Engineer: A lone glutamate sits among lysines and arginines at our site on the helices of bacterial small ribosomal subunit protein bS20.

The target sequence is MPRIKSQIARLKTNQRDNVVNKTRKSQLKTAIKKFEAVLATNNKDEILKATKQVESVIDSTARTGTIHRNKASRTKSRIQKQINKIMGAK

The starting nanobody is EVQLVESGGGVVQPGRSLRLSCAASGFTYSFYSMHWVRQAPGKGLEWIGNIYYGEPAYYNPSLKSLVTISRDDSTNTLYLQMNSLRAEDTAIYYCARDLLPGGYDPGELGLLDSWGKGTLVTVSS

The two are predicted to dock like this:
């Protein structure tokens, strides 16, 4: 089971986020929004390209500790599920 | 523009149940994981749980037996069912969108990038 209480304690600390964490969150948000928009195009080549870009940002964000590695892994899995639905709908 | 609007709060007696709703708009709802978070008077934020499209909800273990989270993606609505309410459940209850299109795994509430204004629940006799 996830360690919810330790995550809650970290979240109280993150309410006082430093400048670096805010910048990384903003960069992550931008990447996610771009990916969401590309999914809407149904353009296979652009979707595959955008997937690699967003996964790279997710992995980078996990390496710096801004997000937990387990959240990064689950997010990539769910992105792949979204892509599979689009590719299957051809 | 992203909007999250909670409703269903109010004054309830101890032992009663209450269902909160969150109406979401301005984004692709099924792409995002959605969370409930609460804040009791004078206390910090307490994560309740989250839910991703097509998957079971995940809960804070200390609240797991008291709450049920569900979502209706045809109406872009998130729900929180709370049972056997006690005075310590008095709080502002917030609906929030996860920055990531992912479900639960340990993460930061600071990654919740859009929040509603909250709905107040008061449990009092």
């Amino acid at each position: 089971m996830p360690r919810i209480k330790s995550q809650i304690a970290r979240l109280k600390t993150n309410q006082r986020d430093n400048v670096v964490n805010k910048t990384r969150k903003s960069q992550l948000k931008t990447a996610i929004k771009k990916f969401e928009a590309v999914l809407a195009t149904n353009n296979k080549d652009e979707i595959l390209k955008a997937t690699k870009q967003v996964e790279s940002v997710i992995d980078s964000t996990a390496r710096t500790g801004t997000i937990h590695r387990n959240k990064a892994s689950r997010t990539k899995s769910r992105i792949q599920k979204q892509i599979n639905k689009i590719m299957g709908a051809k | 523009e992203v909007q999250l609007v909670e409703s269903g709060g109010g004054v309830v007696q101890p032992g009663r149940s209450l269902r909160l709703s969150c109406a979401a708009s301005g984004f692709t709802y099924s792409f995002y994981s959605m969370h409930w978070v609460r804040q009791a008077p004078g206390k910090g934020l307490e994560w309740i749980g989250n839910i991703y499209y097509g998957e079971p909800a995940y809960y804070n273990p200390s609240l797991k037996s008291l709450v049920t989270i569900s979502r209706d993606d045809s109406t872009n609505t998130l729900y929180l069912q709370m049972n056997s309410l006690r005075a310590e459940d008095t709080a502002i209850y917030y609906c929030a969108r996860d920055l990531l299109p992912g479900g639960y795994d340990p993460g930061e509430l600071g990654l919740l990038d859009s929040w509603g204004k909250g709905t107040l629940v008061t449990v009092s006799s």

Analyst: Every structure and binding change here is a computational prediction, not an observation. Residues are numbered sequentially along each chain, not by an antibody scheme.

Engineer: Do the binder substitutions Y58→R and G103→F undermine what the starting design does well?

Analyst: Yes, predicted binding weakens. In CDR2, Y58 only grazes target R78, whereas R58 puts positive charge beside target R74 and R78, which probably repel it. F103 in CDR3 rests against target K71, which glycine only brushed, and the pose shifts. Either substitution could be responsible.

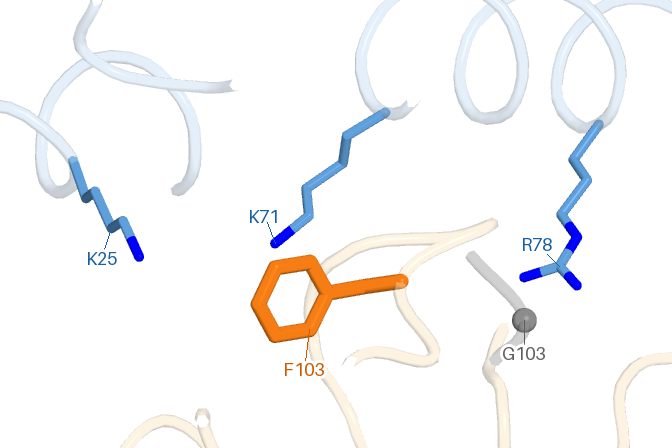
G103→F, with the old binder overlaid on the new pose, the old residue in gray, the new in orange and target K25, K71 and R78 in blue. The close-ups each come from a single predicted structure, whose polar contacts are dashed; the text counts only contacts that most of the models share.

Engineer: If the binder carried Y58→E, would binding get stronger?

Analyst: Yes, it is predicted to strengthen. A nearly idle tyrosine becomes a glutamate that forms a salt bridge with target R74, so complementary charge is the likely reason. Binder S30 also gains a backbone hydrogen bond to target Q82. This mutant becomes the working design.

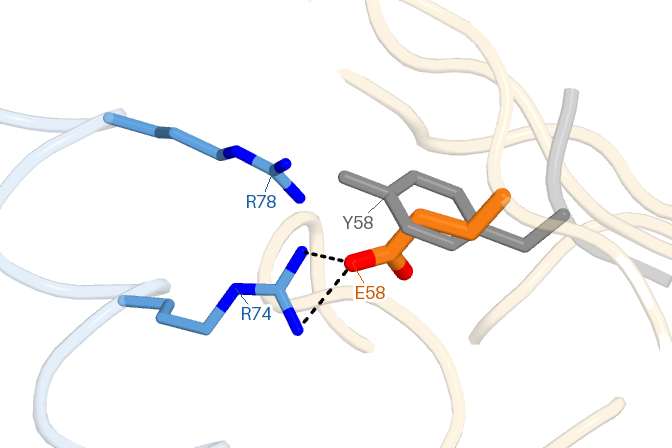
Y58→E beside target R74 and R78.

Engineer: Would you expect Y32→V with Y52→V to loosen the hold?

Analyst: Yes, the modelled hold loosens greatly. Binder Y32 lies against target I32 and hydrogen-bonds to E36, while binder Y52 lies against target R78 and hydrogen-bonds to Q82. Valine lacks their reach and hydroxyl, which probably explains why these contacts all but vanish. The pose shifts, and binder T28 loses its bonds to E36 too.

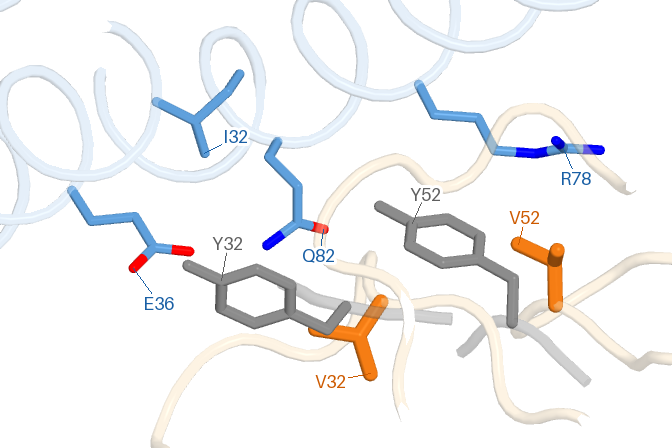
Y52→V and Y32→V with target I32, E36, R78 and Q82.

Engineer: How does a mutant with Y53→W, P101→E and G102→W fare against the working design?

Analyst: It is predicted to fare worse. Both tryptophans find target lysines to lie against, but the pose moves and binder T28 leaves target E36. Replacing P101 removes a backbone hydrogen bond to target R78 and sets a charge against hydrophobic target L28 and I32, a plausible cost.

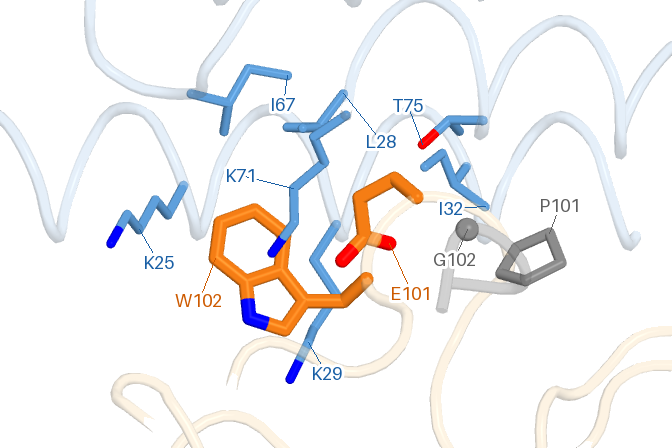
P101→E and G102→W near target L28, I32, K71 and T75, with the old binder overlaid on the new pose.

Engineer: Would a mutant with D98→N, P101→L and G107→F be preferred?

Analyst: No, the working design binds better in the prediction. Neutral N98 gives up the salt bridge to target K71. L101 reaches target L28 but loses R78, and F107 newly meets target K25. The pose shifts, again costing contacts with target E36, and the added packing apparently cannot compensate.

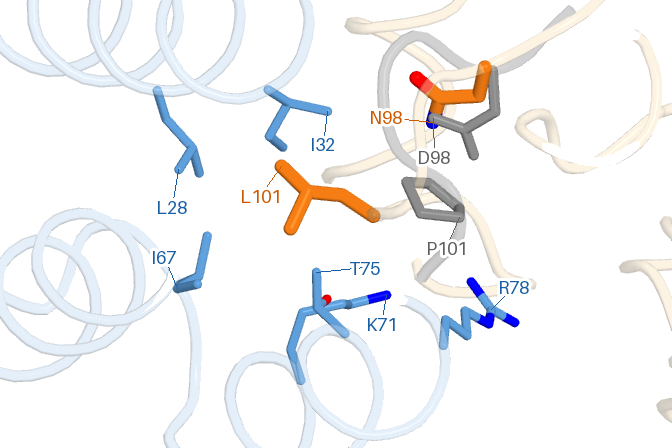
P101→L and D98→N near target L28, K71, T75 and R78, with the old binder overlaid on the new pose.

Engineer: With Y29→F, L99→A and L111→D, is the binder tighter or looser?

Analyst: Tighter, as modelled. In CDR3, L111 lay against target K25, I67 and K71, whereas D111 forms salt bridges with target K25, K29 and K71, although binder D98 loses its own bridge. A99 keeps target K29 but releases L28, and binder position 29 makes no lasting contact either way. The new charge pairing looks helpful but is not isolated here. All three substitutions enter the working design.

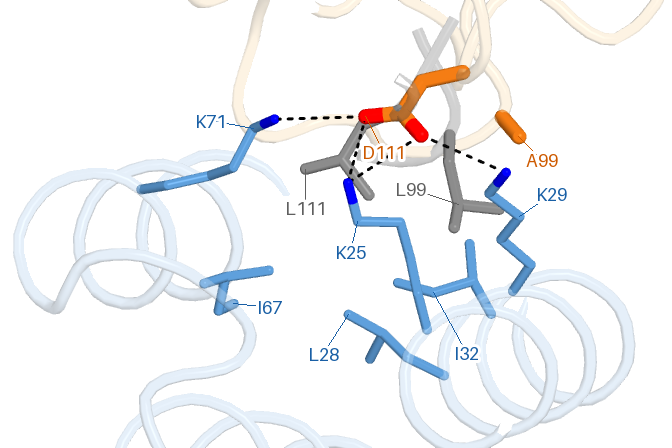
L111→D and L99→A with target K25, L28, K29, I67 and K71.

Engineer: Does D111→Y undermine that design?

Analyst: Yes, predicted binding drops. Tyrosine leans on target K25 and hydrogen-bonds to the backbone of target T66, but the salt bridges are gone. This single substitution suggests that the lysine cluster prefers a carboxylate to an aromatic ring.

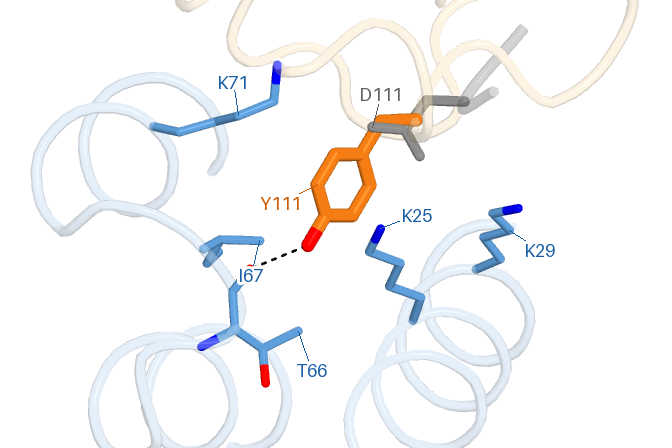
D111→Y with target K25, K29, T66 and K71.

Engineer: Would E58→Y, L100→F and D111→L together strengthen binding?

Analyst: No, it is expected to weaken instead. F100 adds target I32 and K71 to leucine's contacts with L28 and K29. However, the two reversions remove salt bridges to target R74 and the lysine cluster, which probably outweighs the broader packing.

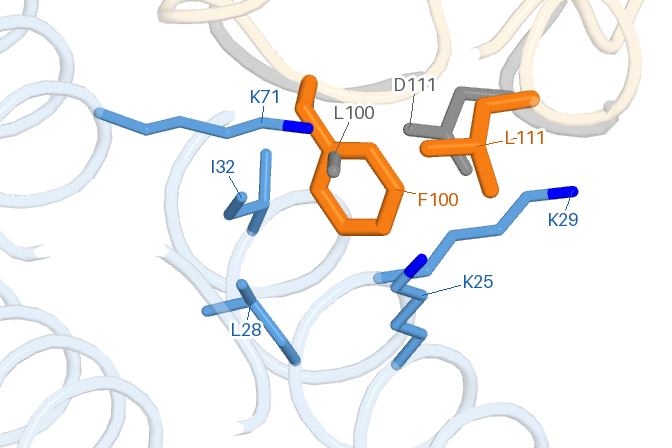
L100→F and D111→L with target K25, L28, K29, I32 and K71.

Engineer: Would you expect S30→Y, G102→Q and G103→K to loosen the hold?

Analyst: Yes, the predicted hold loosens sharply, and no reliable pose emerges. In the working design, S30 hydrogen-bonds to target Q82 and K85, and the G102 backbone to target T75. Larger residues might crowd these spots, and K103 might repel the basic surface, but no new contacts are available to confirm that.

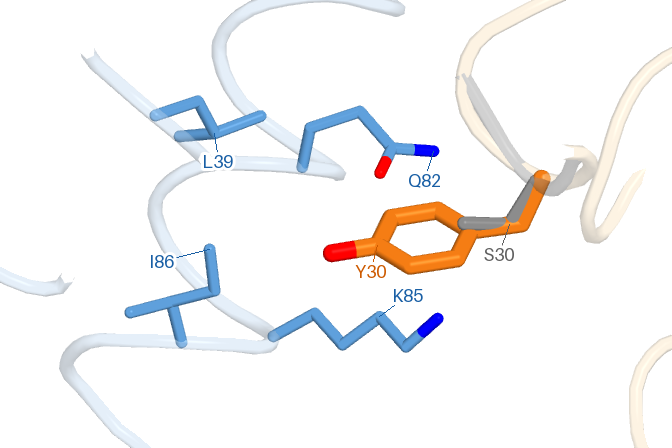
S30→Y overlaid on the earlier design's pose, near target L39, Q82, K85 and I86.

Engineer: How does the combination of F31→Y, E55→S and G102→T fare?

Analyst: Far worse in the prediction, with no trustworthy placement on the target. Binder F31 normally nestles among target I32, F35 and L39, where a hydroxyl may fit poorly. Serine cannot reproduce the E55 salt bridges to target R78 and K81, and threonine may restrict the glycine's backbone. Their shares of the loss are unknown.

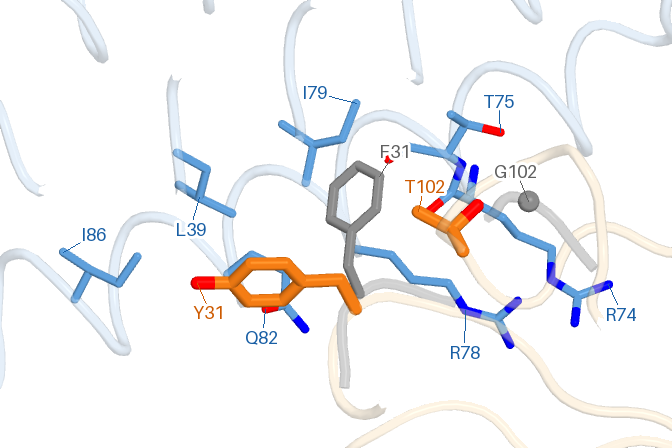
F31→Y and G102→T overlaid on the earlier design's pose, near target L39, T75, R78 and Q82.

Engineer: Would L100→W with D105→Y be preferred for engaging the target?

Analyst: No, computed binding favors the working design. W100 spreads onto target K25, I32 and K71 but leaves K29, and position 105 trades a faint touch on target K71 for packing against H68. Binder D111 loses its bridge to target K25, perhaps because the bulky indole intrudes.

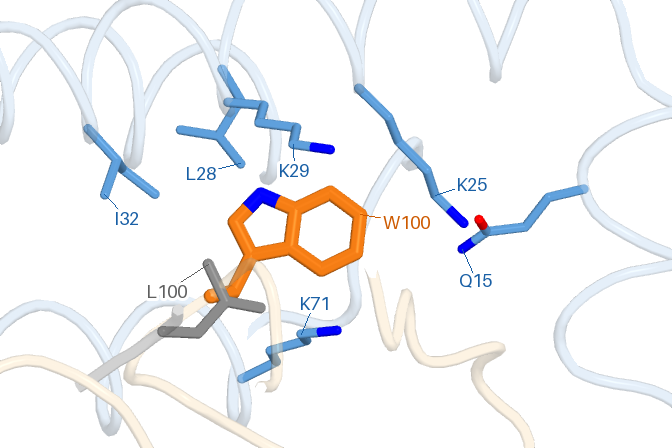
L100→W with target K25, L28, K29, I32 and K71.

Engineer: Is the mutant with L100→I and G110→D tighter or looser?

Analyst: Tighter, by prediction. I100 retains target L28 and K29 and adds K25, I32 and K71, suggesting that its compact, branched shape suits these hydrophobic residues and lysine stems. D110 only skims target K29, as glycine did, though its charge may help from a distance. Neither earns sole credit, and both join the working design.

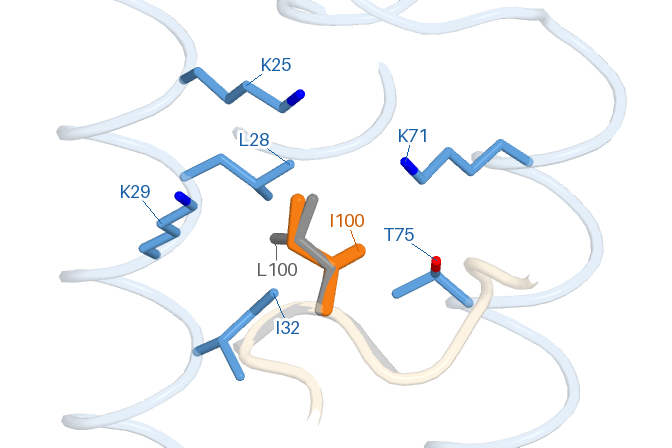
L100→I with target K25, L28, K29, I32 and K71.

Engineer: Do Y53→P, E58→Y and Y104→F undermine what it does well?

Analyst: Yes, modelled binding suffers. Proline loses the contact that Y53 makes along target K81 and K85, and Y58 forfeits the bridge to target R74. F104 settles more fully against that arginine, but this seems insufficient, especially as binder S30 also loses hydrogen bonds.

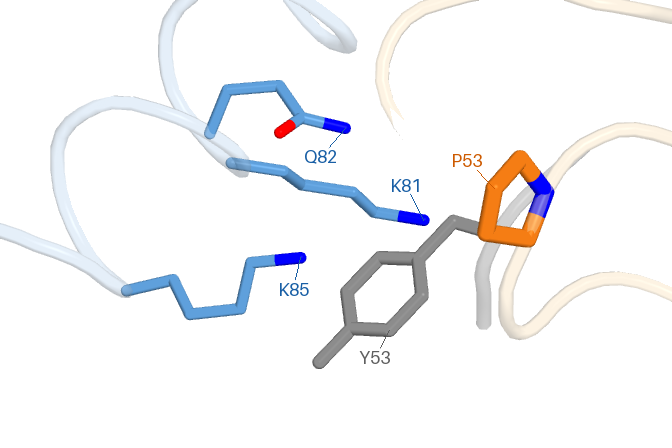
Y53→P with target K81, Q82 and K85.

Engineer: If it carried E58→R and G102→Y, would binding get stronger?

Analyst: No, it is predicted to weaken greatly, leaving the pose uncertain. Arginine reverses the charge that pairs with target R74, and tyrosine adds bulk where the glycine backbone bonds to target T75. Repulsion and crowding are plausible, judging only from the old contacts.

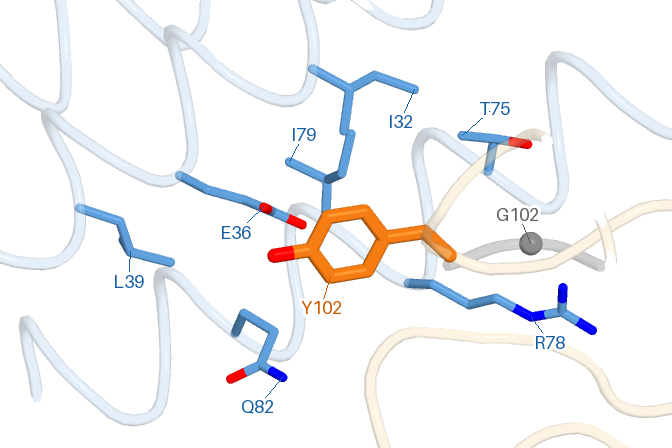
G102→Y with target I32, T75, R78 and I79.

Engineer: Would you expect A99→Q to loosen the hold?

Analyst: Yes, the computed hold loosens. Glutamine keeps alanine's contact with target K29 and even adds a hydrogen bond. Yet in CDR1, T28 loses contacts with target E36 and S30 loses a bond to target Q82. The local gain seems to come at a cost across the interface.

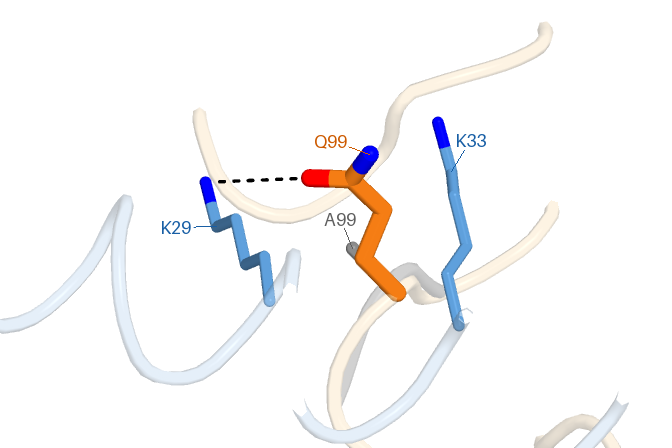
A99→Q with target K29 and K33.

Engineer: How do A99→F, I100→L and D111→L fare together?

Analyst: Worse, as predicted binding goes. The pose shifts, with F99 leaving target K29 for I32, T75, R78 and I79. L100 lacks isoleucine's packing against the target lysines, and L111 cannot form salt bridges. The new hydrophobic contacts apparently do not replace that arrangement.

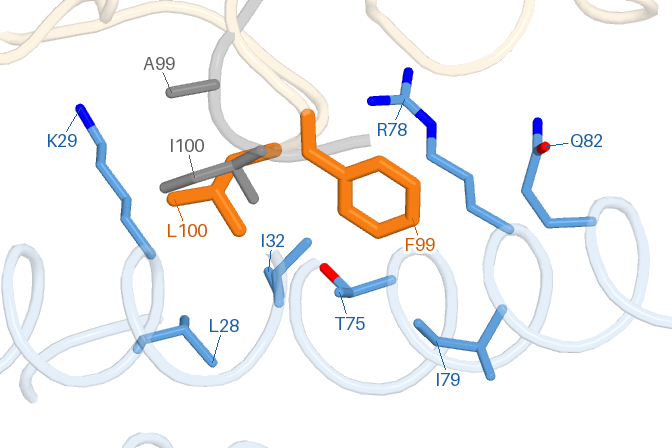
I100→L and A99→F with target L28, K29, I32, T75, R78 and I79.

Engineer: Would a mutant with Y53→R and Y104→N be preferred?

Analyst: No, the working design is expected to bind better. R53 loses tyrosine's contact with target K81 and brings positive charge close to K85. N104 hydrogen-bonds to target R74, which Y104 hardly reached, but binder E58 loses its bridge there. Both changes may spoil the charge match.

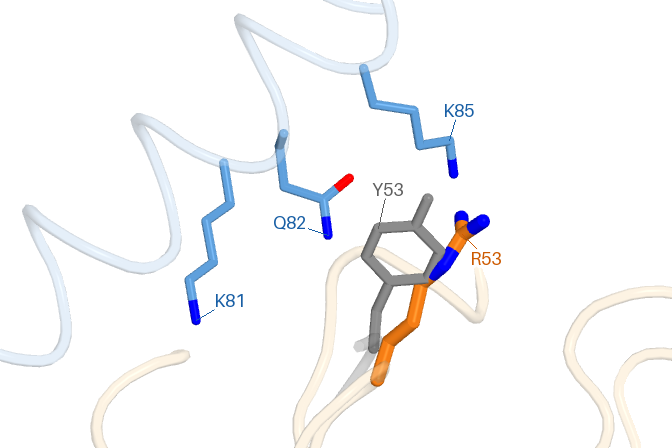
Y53→R with target K81, Q82 and K85.

Engineer: Do F31→D, A99→D and D111→E make a tighter or a looser binder?

Analyst: Much looser in the prediction, with no dependable pose. Binder F31 fills a largely hydrophobic patch formed by target I32, F35, L39 and I79, where aspartate would probably be costly to bury. The other two positions faced target lysines, but their separate effects cannot be read.

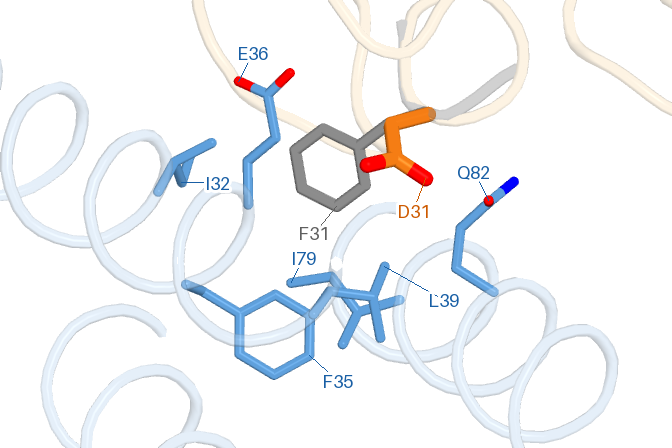
F31→D overlaid on the earlier design's pose, near target I32, F35, E36, L39 and I79.

Engineer: Do S30→W, I100→Y and D113→N undermine the working design?

Analyst: Yes, predicted binding falls steeply. W30 replaces serine's hydrogen bonds to target Q82 and K85 with packing, while Y100 keeps only target K29 and I32. N113 loses a marginal contact with target K33. Binder F31 also parts from target I79, and binder D111 loses its bridge to target K25, so the large rings may disturb their neighbors.

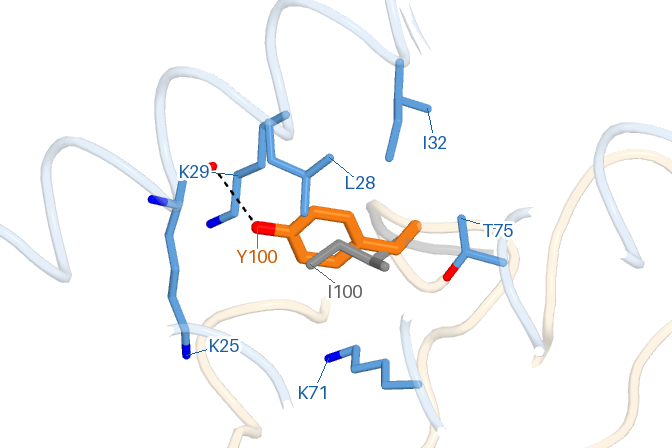
I100→Y with target K25, L28, K29, I32 and K71.

Engineer: Which design comes out best overall?

Analyst: The one carrying Y29→F, Y58→E, L99→A, L100→I, G110→D and L111→D. It is predicted to bind far better than the start, with moderate confidence in its interface.

Its sequence is EVQLVESGGGVVQPGRSLRLSCAASGFTFSFYSMHWVRQAPGKGLEWIGNIYYGEPAEYNPSLKSLVTISRDDSTNTLYLQMNSLRAEDTAIYYCARDAIPGGYDPGELDDLDSWGKGTLVTVSS

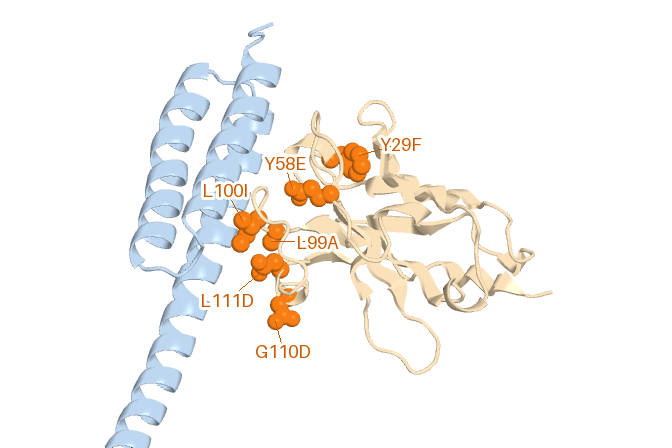
The whole final complex, with the target pale blue, the binder pale orange and side chains that differ from the start as orange spheres.

Engineer: What does this target want from a binder?

Analyst: The predictions favor acids placed directly against its basic side chains: binder E58 at target R74, binder E55 at target R78 and K81, and binder D111 among target K25, K29 and K71. Single substitutions support positions 58 and 111, while most other preferences rest on contacts and combined changes.

They also favor hydrophobic packing by binder F31 and I100, with Y52 and Y53 lying along the target's long basic side chains. Binder T28 and Y32 supply hydrogen bonds to the site's lone glutamate, E36, and binder S30 supplies them to target Q82 and K85. CDR3 does best with a small A99 and with P101 and G102 retained for their backbone bonds.

The changes to avoid are positive charge at binder positions 53 and 58, acids in the hydrophobic patches, shortened side chains at binder 32 and 52, and bulk that gains local contact at the expense of existing hydrogen bonds and salt bridges.